The target was a bacterial nucleotidyltransferase family protein.

Target sequence: MEQRPEVLQAADRIINFCFFFAIDDVYYKMIGGAEMTHDVSAIQTILSPVFDSYDISRAVLFGSVAKGTATDNSDLDLMVDSKLRGLKFVGFMEAVRQAVGMPVDILNISHIEKGSRIEHEINSTGVTIYEK

Starting binder sequence: SPMSPAERKIAIQRFQIFRMKDAAHQLRDLMDEAEDEEAYEELKRMLDKLIKQLKRAERELEEMEAQ

Modelled complex:
């Protein structure tokens, strides 16, 4: 088994941190806080590099944030089209949560039943914020 | 003071550029400490790639600010 030198592992962490945690608490503090996390345009900008990194095909924001009725207690509701599974999907969810600074609820499109109430909600109130 | 969506995109781009410059500084520090020529050359390749990404991000920021 080939082992990557420790200096190169450190460099990998520097690059990873730079591109996966670039949108963080410091940015939110600089722009005055929670209203930024509820702005769809800002969310789109913040999350684009995360979606790129996880090879997401499409992302649709729905629920209270998409409708403009979100409060400080609201979750970010996303539907994504992705091939992510298991721990990679959990890692993606955590990256999104860290980027926006609020709880997230992320559904893969493959798990949404056709004709369901959730599908109807996504179709009626959803805002596409990313598409490869 | 409230920011427009365009101003927010510019601010976020500036943050990313700042973080990329900090990462480049850290990579240069690792290169100074590298004892192995192969590791040094790989660090240099990683830094060169980051610098290209940084220059692209800076050009994009200039375009955003010109609008």
């Amino acid at each position: 088994m080939e082992q990557r030198p420790e200096v190169l592992q450190a460099a990998d962490r520097i690059i990873n941190f730079c591109f996966f945690f670039a949108i963080d608490d410091v940015y939110y503090k600089m722009i005055g806080g929670a209203e930024m996390t509820h702005d769809v345009s800002a969310i789109q900008t913040i999350l684009s590099p995360v979606f790129d990194s996880y090879d997401i095909s499409r992302a649709v924001l729905f629920g209270s944030v998409a409708k403009g009725t979100a409060t400080d207690n609201s979750d970010l509701d996303l539907m994504v089209d992705s091939k992510l599974r298991g721990l990679k999907f959990v890692g993606f969810m955590e990256a999104v949560r860290q980027a926006v600074g609020m709880p997230v609820d992320i559904l893969n499109i493959s798990h949404i039943e056709k004709g369901s109430r959730i599908e109807h909600e996504i179709n009626s109130t959803g805002v596409t914020i990313y598409e490869k | 003071s409230p920011m427009s969506p365009a101003e927010r995109k510019i601010a976020i781009q500036r943050f990313q550029i700042f973080r990329m410059k900090d990462a480049a500084h850290q990579l240069r520090d690792l290169m100074d400490e590298a004892e192995d020529e192969e590791a040094y050359e790989e660090l240099k390749r990683m830094l060169d790639k980051l610098i290209k990404q940084l220059k692209r991000a800076e050009r994009e920021l200039e375009e955003m600010e010109a609008q």

All structures and binding outcomes here came from modelling, and none was tested experimentally.

## Round 1: D29E

The D29E variant was assessed against the starting design, and its predicted binding was judged about equivalent. Binder Asp29, in helix 1, had no consistent contact with the target. Glutamate kept the negative charge and added one methylene of reach, but the variant could not be placed reliably on the target, so its contacts were unknown. The starting design was retained.

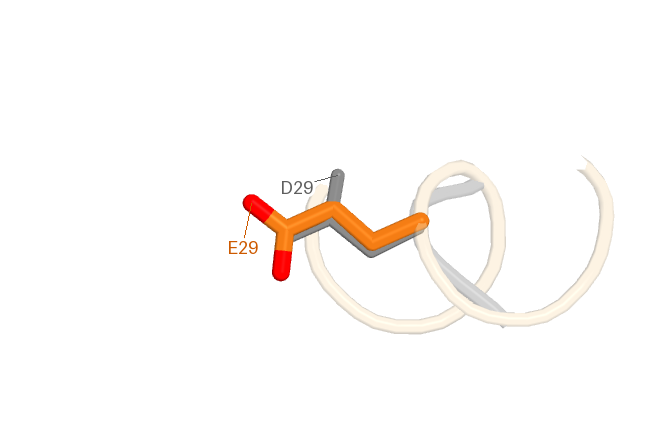
D29E with the variant overlaid on the earlier pose, old side chain gray and new one orange; target residues, blue in close-ups, are too distant to be drawn. Each close-up shows one of several predicted models, with close polar atoms joined by dashes; the text follows the consensus of the predictions, so the two can differ.

## Round 2: L43Y

Predicted affinity following L43Y decreased relative to the starting design. Binder Leu43, in helix 2, had rested against Leu8 in a target helix, and modelling found no dependable arrangement for the tyrosine variant. A larger side chain with a polar tip may have suited this aliphatic contact poorly. Leu43 stayed.

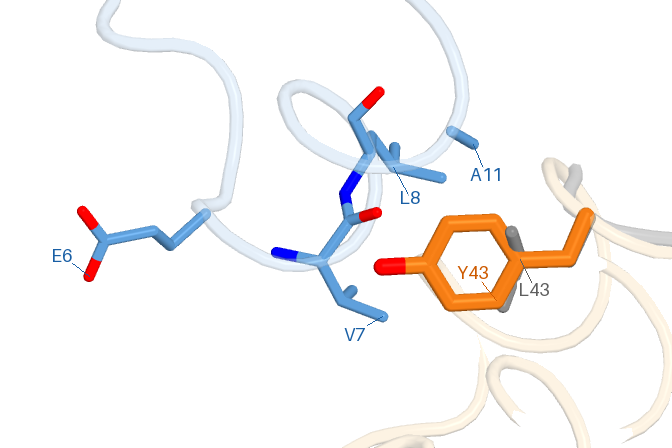
L43Y overlaid on the earlier pose, with target Glu6, Val7, Leu8 and Ala11.

## Round 3: E37K

With E37K, the binder appeared in the models to bind about as tightly as before. Binder Glu37, in helix 2, had no lasting partner on the target, which may explain why reversing its charge mattered little. The variant's position on the target was uncertain, and the change was not kept.

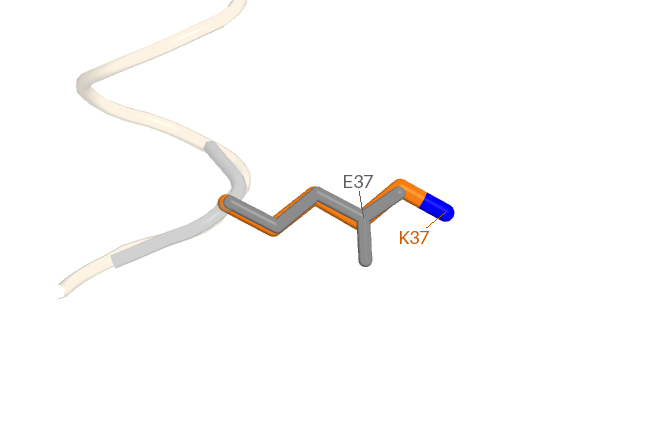
E37K overlaid on the earlier pose, with no target residue near enough to be drawn.

## Round 4: D22S

The predicted outcome of D22S for engagement of the target was an improvement. Binder Asp22, in helix 1, had made no stable contact, and the smaller, neutral serine only grazed target His111.

The binder as a whole shifted, however. Its Ala11 and Ile12 left target Tyr27, while its Phe15 met target Ile118 and its Phe18 met target Leu107. Binder Arg14 also came near target Arg117, a potentially repulsive pairing. Removing the carboxylate may have let helix 1 settle against this hydrophobic surface, which seemed a likelier source of the gain than the serine's own faint contact. The D22S variant became the best design so far.

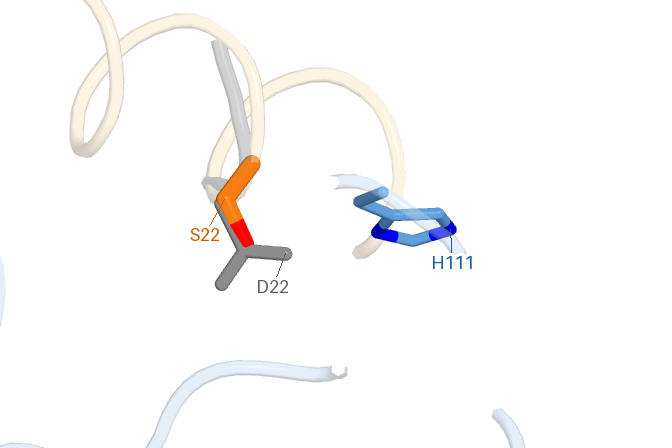
D22S with the old binder overlaid on the new pose, beside target His111.

## Round 5: Q26M

Set against the best design so far, the Q26M variant was predicted to bind about equally well. Binder Gln26, in helix 1, lay against target Ile14 and Phe89, and methionine touched the same residues. The hydrocarbon portion of glutamine may already have supplied what this patch needed, leaving little to gain from replacing the amide with a thioether. Gln26 was retained.

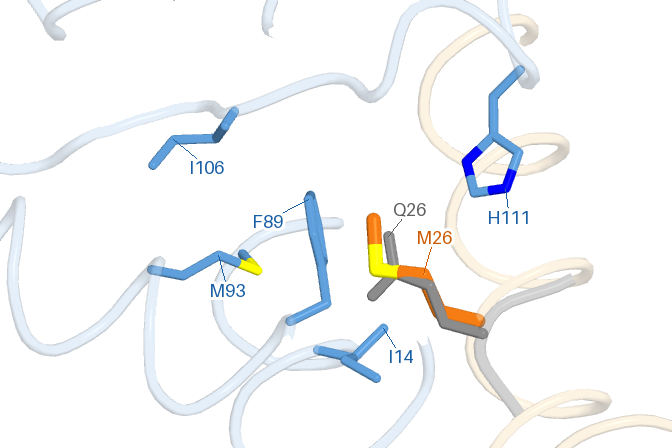
Q26M among target Ile14, Phe89, Met93, Ile106 and His111.

## Round 6: F18V

Computed affinity following F18V rose greatly over that of the best design so far. Binder Phe18, in helix 1, had contacted Leu107 on a target strand. Valine preserved that contact and also met Ile118 in a target helix. The smaller residue thus engaged more of the target, suggesting that a compact, branched side chain fitted these aliphatic neighbours better than a broad ring. F18V was carried forward with D22S.

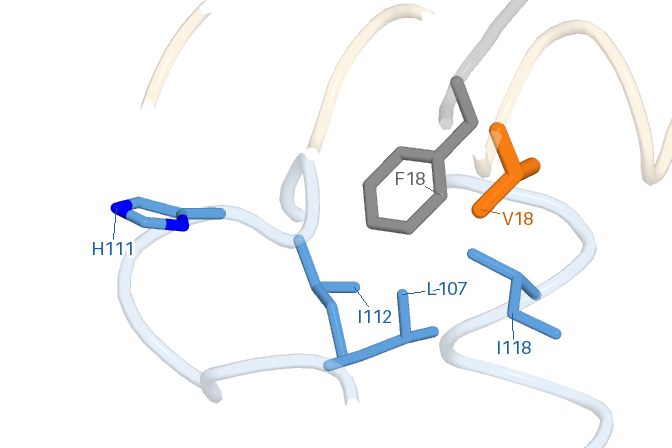
F18V with target Leu107, His111, Ile112 and Ile118.

## Round 7: K21L

With K21L, the modelled binder appeared to hold the target less tightly. Binder Lys21, in helix 1, had formed a salt bridge with Glu113 in a target loop. Leucine could not pair with that carboxylate and found no regular contact of its own. The lost charge pairing was the likely cost, and Lys21 stayed.

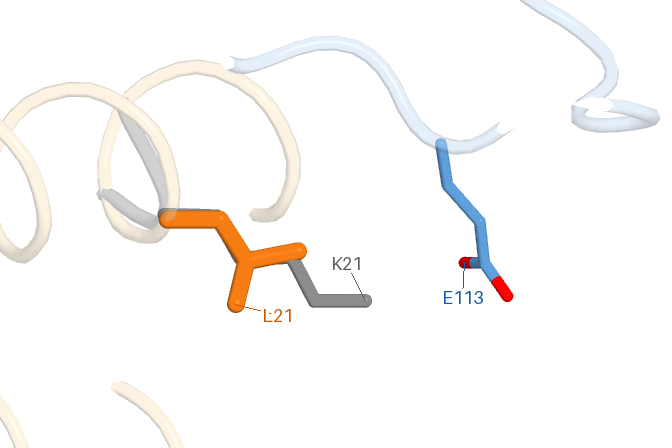
K21L near target Glu113.

## Round 8: R19H

The outcome of R19H was a large loss in predicted binding. Binder Arg19, in helix 1, had lain against target Asp105, formed a salt bridge with it and hydrogen bonded to the backbone of target Phe17. Histidine, shorter and mostly neutral, touched target Cys18 and Phe21 but made neither polar interaction.

The effects spread along the helix. Binder Phe15 lost target Phe62 and Asp105, and binder Arg14 lost its contact with target Arg117. A new contact between binder Leu50 and target Ile15 evidently did not compensate. Arginine's reach and charge seemed to anchor this stretch, and it was retained.

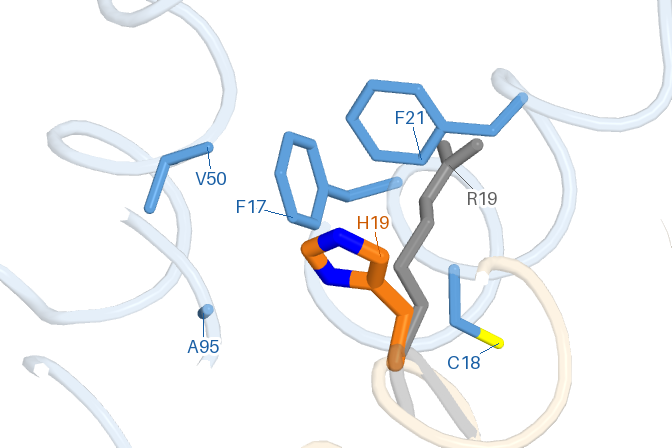
R19H with the old binder overlaid on the new pose, showing target Phe17, Cys18, Phe21, Val50 and Ala95.

## Round 9: L43R

The L43R variant was compared with the best design so far, and its predicted binding was judged far worse. Binder Leu43 now sat against both Val7 and Leu8 of the target, while the arginine variant yielded no trustworthy binding arrangement. Like tyrosine in round 2, arginine was longer and more polar than leucine, so both results suggested a preference for a moderately sized nonpolar residue. The change was discarded.

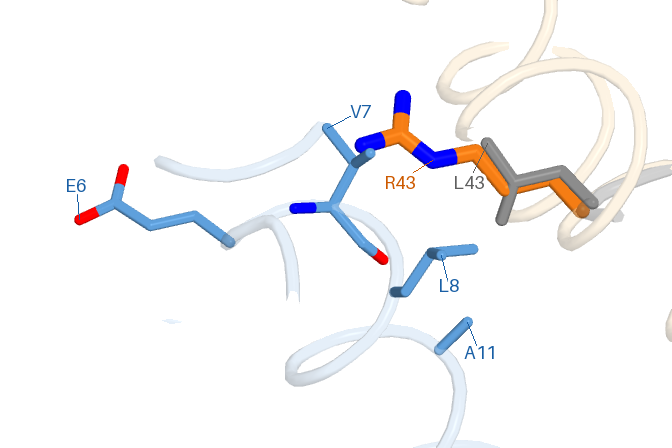
L43R overlaid on the earlier pose, with target Glu6, Val7, Leu8 and Ala11.

## Round 10: M46A

Modelled affinity following M46A fell below that of the best design so far. Binder Met46 had extended from helix 2 to target Ala11, and the replacement alanine had no persistent contact. Because the target offered only a methyl group here, the binder probably needed a long side chain to close the gap. Met46 stayed.

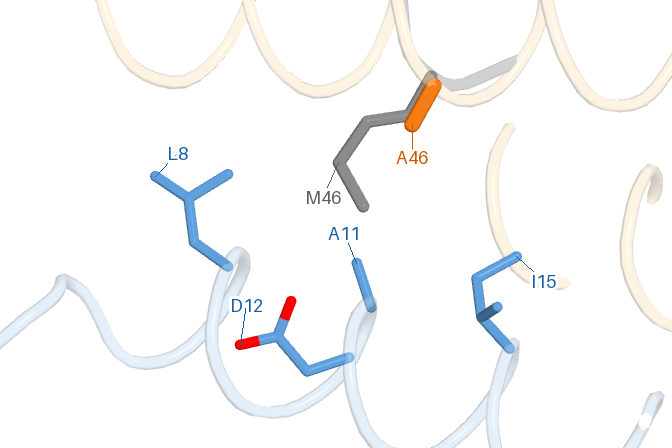
M46A with target Leu8, Ala11, Asp12 and Ile15.

## Round 11: D29E

With D29E, now made alongside D22S and F18V, the binder was predicted to bind more tightly. In this design, binder Asp29 already touched Arg85 in a target loop and formed a salt bridge with it. Glutamate kept both interactions and added hydrogen bonds to the backbone of target Gly86 and to target His111, probably through its extra reach.

The same change had made little difference in round 1, when position 29 had no regular partner. Its value therefore seemed to depend on the earlier changes having brought it close to this loop. The variant became the best design so far.

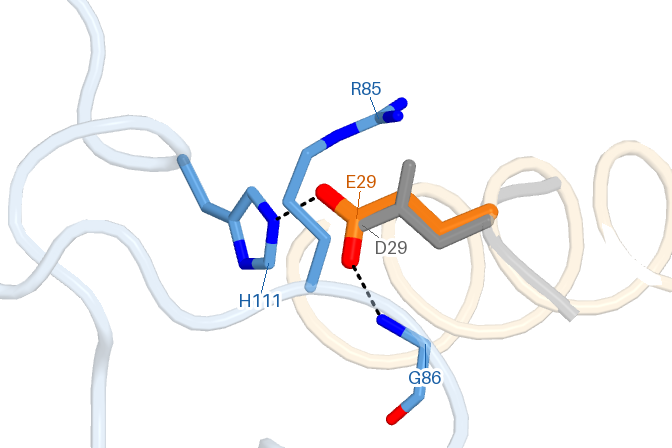
D29E with target Arg85, Gly86 and His111.

## Round 12: L27F

The outcome of L27F was essentially no change in predicted binding. Binder Leu27, in helix 1, contacted target Ala11. Phenylalanine kept that contact and reached target Ile14 and Ile15, while binder Leu30 also gained target Ile14. The site accommodated the ring, but the contacts did not explain why the added hydrophobic surface brought no benefit. Leu27 was retained.

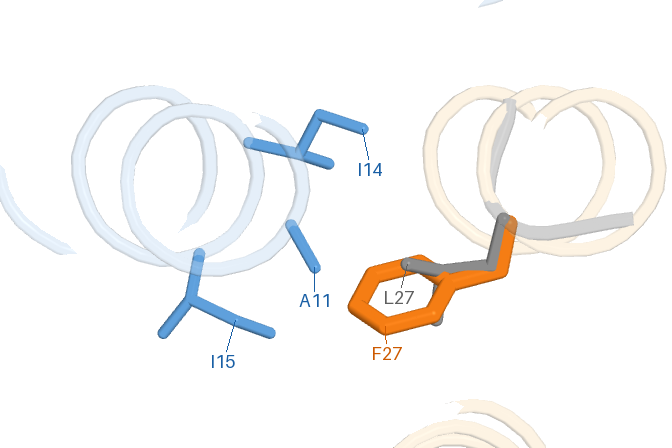
L27F with target Ala11, Ile14 and Ile15.

## Round 13: Q53W

Measured by prediction against the best design so far, the Q53W variant bound far worse. Binder Gln53, in helix 2, had leaned on target Phe19. Tryptophan might in principle have stacked with that ring, but the variant could not be positioned with confidence. The bulky indole may have crowded the site, though no reliable structure confirmed this. Gln53 stayed.

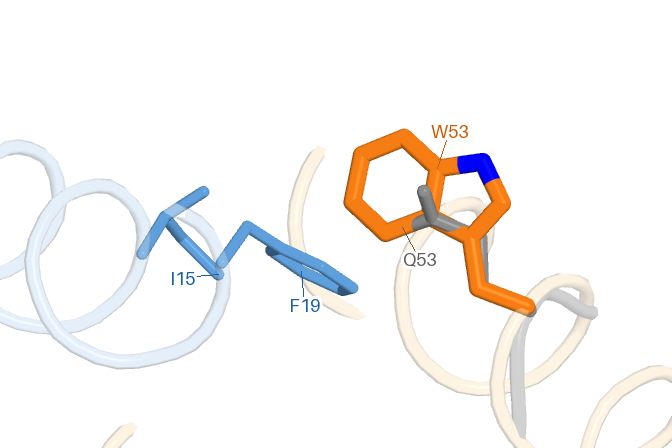
Q53W overlaid on the earlier pose, with target Ile15 and Phe19.

## Round 14: L30K

Expected affinity following L30K dropped sharply. Binder Leu30, in helix 1, had nestled among target Val7, Ala10, Ala11, Gly86 and Leu87. No credible placement emerged for the lysine variant. Putting a charged amine into this largely nonpolar pocket would probably have stripped it of water without offering an acidic partner. The change was dropped.

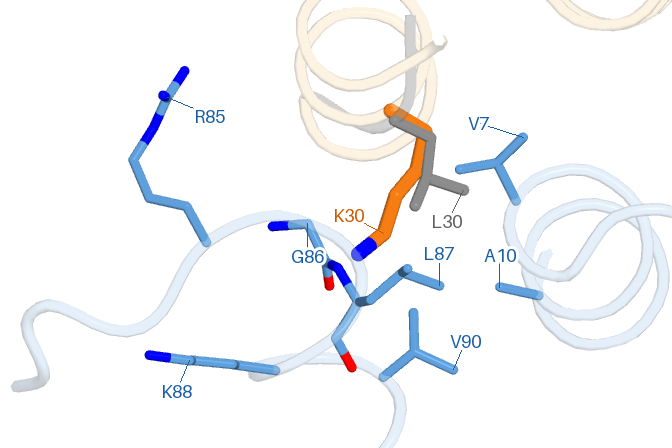
L30K overlaid on the earlier pose, with target Val7, Ala10, Arg85, Gly86, Leu87, Lys88 and Val90.

## Round 15: L27A

With L27A, the binder appeared in the predictions to bind much less tightly. Binder Leu27 had covered target Ala11, and the alanine variant's placement was unresolved. Since phenylalanine had been tolerated in round 12, the position seemed to need a minimum of hydrophobic bulk. A methyl group may have left a cavity at the interface or weakened the packing between the binder's helices. Leu27 stayed.

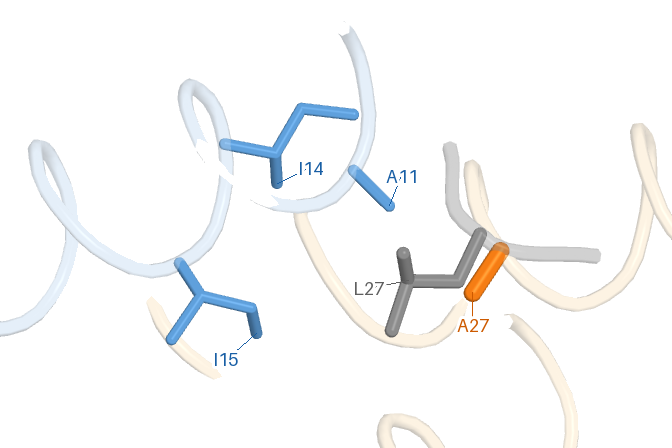
L27A overlaid on the earlier pose, with target Ala11, Ile14 and Ile15.

## Round 16: R19V

The computed outcome of R19V for engagement of the target was a large loss. Binder Arg19 had hydrogen bonded to the backbones of target Phe17 and Cys18, lain against target Cys18, Phe21 and Asp105, and formed a salt bridge with Asp105. The valine variant gave no reliable complex. Like histidine, valine lacked arginine's length and positively charged guanidinium group, which plausibly accounted for both results. Arg19 was retained.

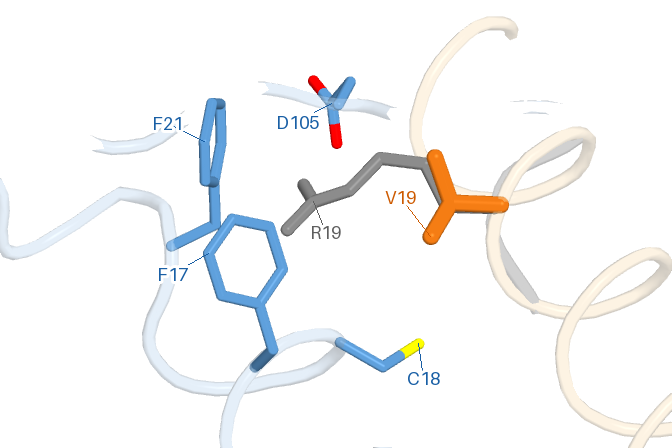
R19V overlaid on the earlier pose, with target Phe17, Cys18, Phe21 and Asp105.

## The resulting design

The best design overall combined D22S, F18V and D29E, all in helix 1. It was predicted to bind far better than the starting design, and its interface was modelled with confidence.

Final binder sequence: SPMSPAERKIAIQRFQIVRMKSAAHQLRELMDEAEDEEAYEELKRMLDKLIKQLKRAERELEEMEAQ

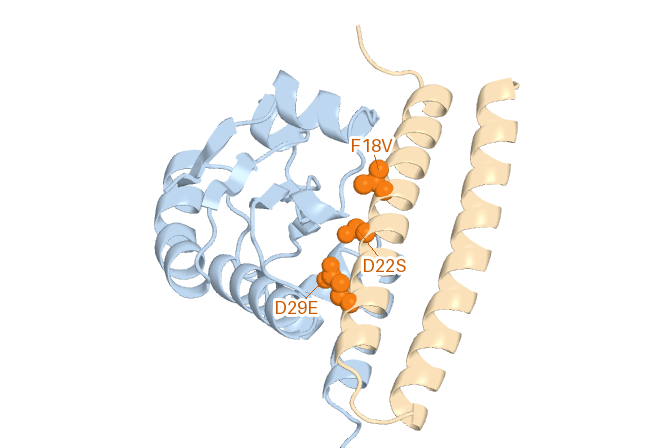
The whole final complex, with the target pale blue, the binder pale orange and the side chains that differ from the start shown as orange spheres.

## What the predictions favored

The predictions favored hydrophobic contact with the target helix running from Val7 to Phe19. Binder Leu30 and Leu43 supplied moderately sized aliphatic side chains, Met46 supplied reach, and position 27 accepted leucine or phenylalanine. Position 26 accepted glutamine or methionine. Against target Leu107 and Ile118, a compact valine at binder position 18 was strongly preferred to phenylalanine.

Polar interactions called for matching charge and sufficient length: binder Arg19 for target Asp105 and the Phe17 and Cys18 backbones, and binder Glu29 for target Arg85, Gly86 and His111. Binder Lys21 was preferred to leucine, although its salt bridge with target Glu113 was not among the final modelled contacts. Serine was favored over aspartate at position 22, apparently through its effect on the whole pose.

The changes to avoid, by prediction, were replacing Arg19 with histidine or valine, putting a positive charge at 30 or 43, trimming 27 or 46 to alanine, and introducing tyrosine at 43 or tryptophan at 53.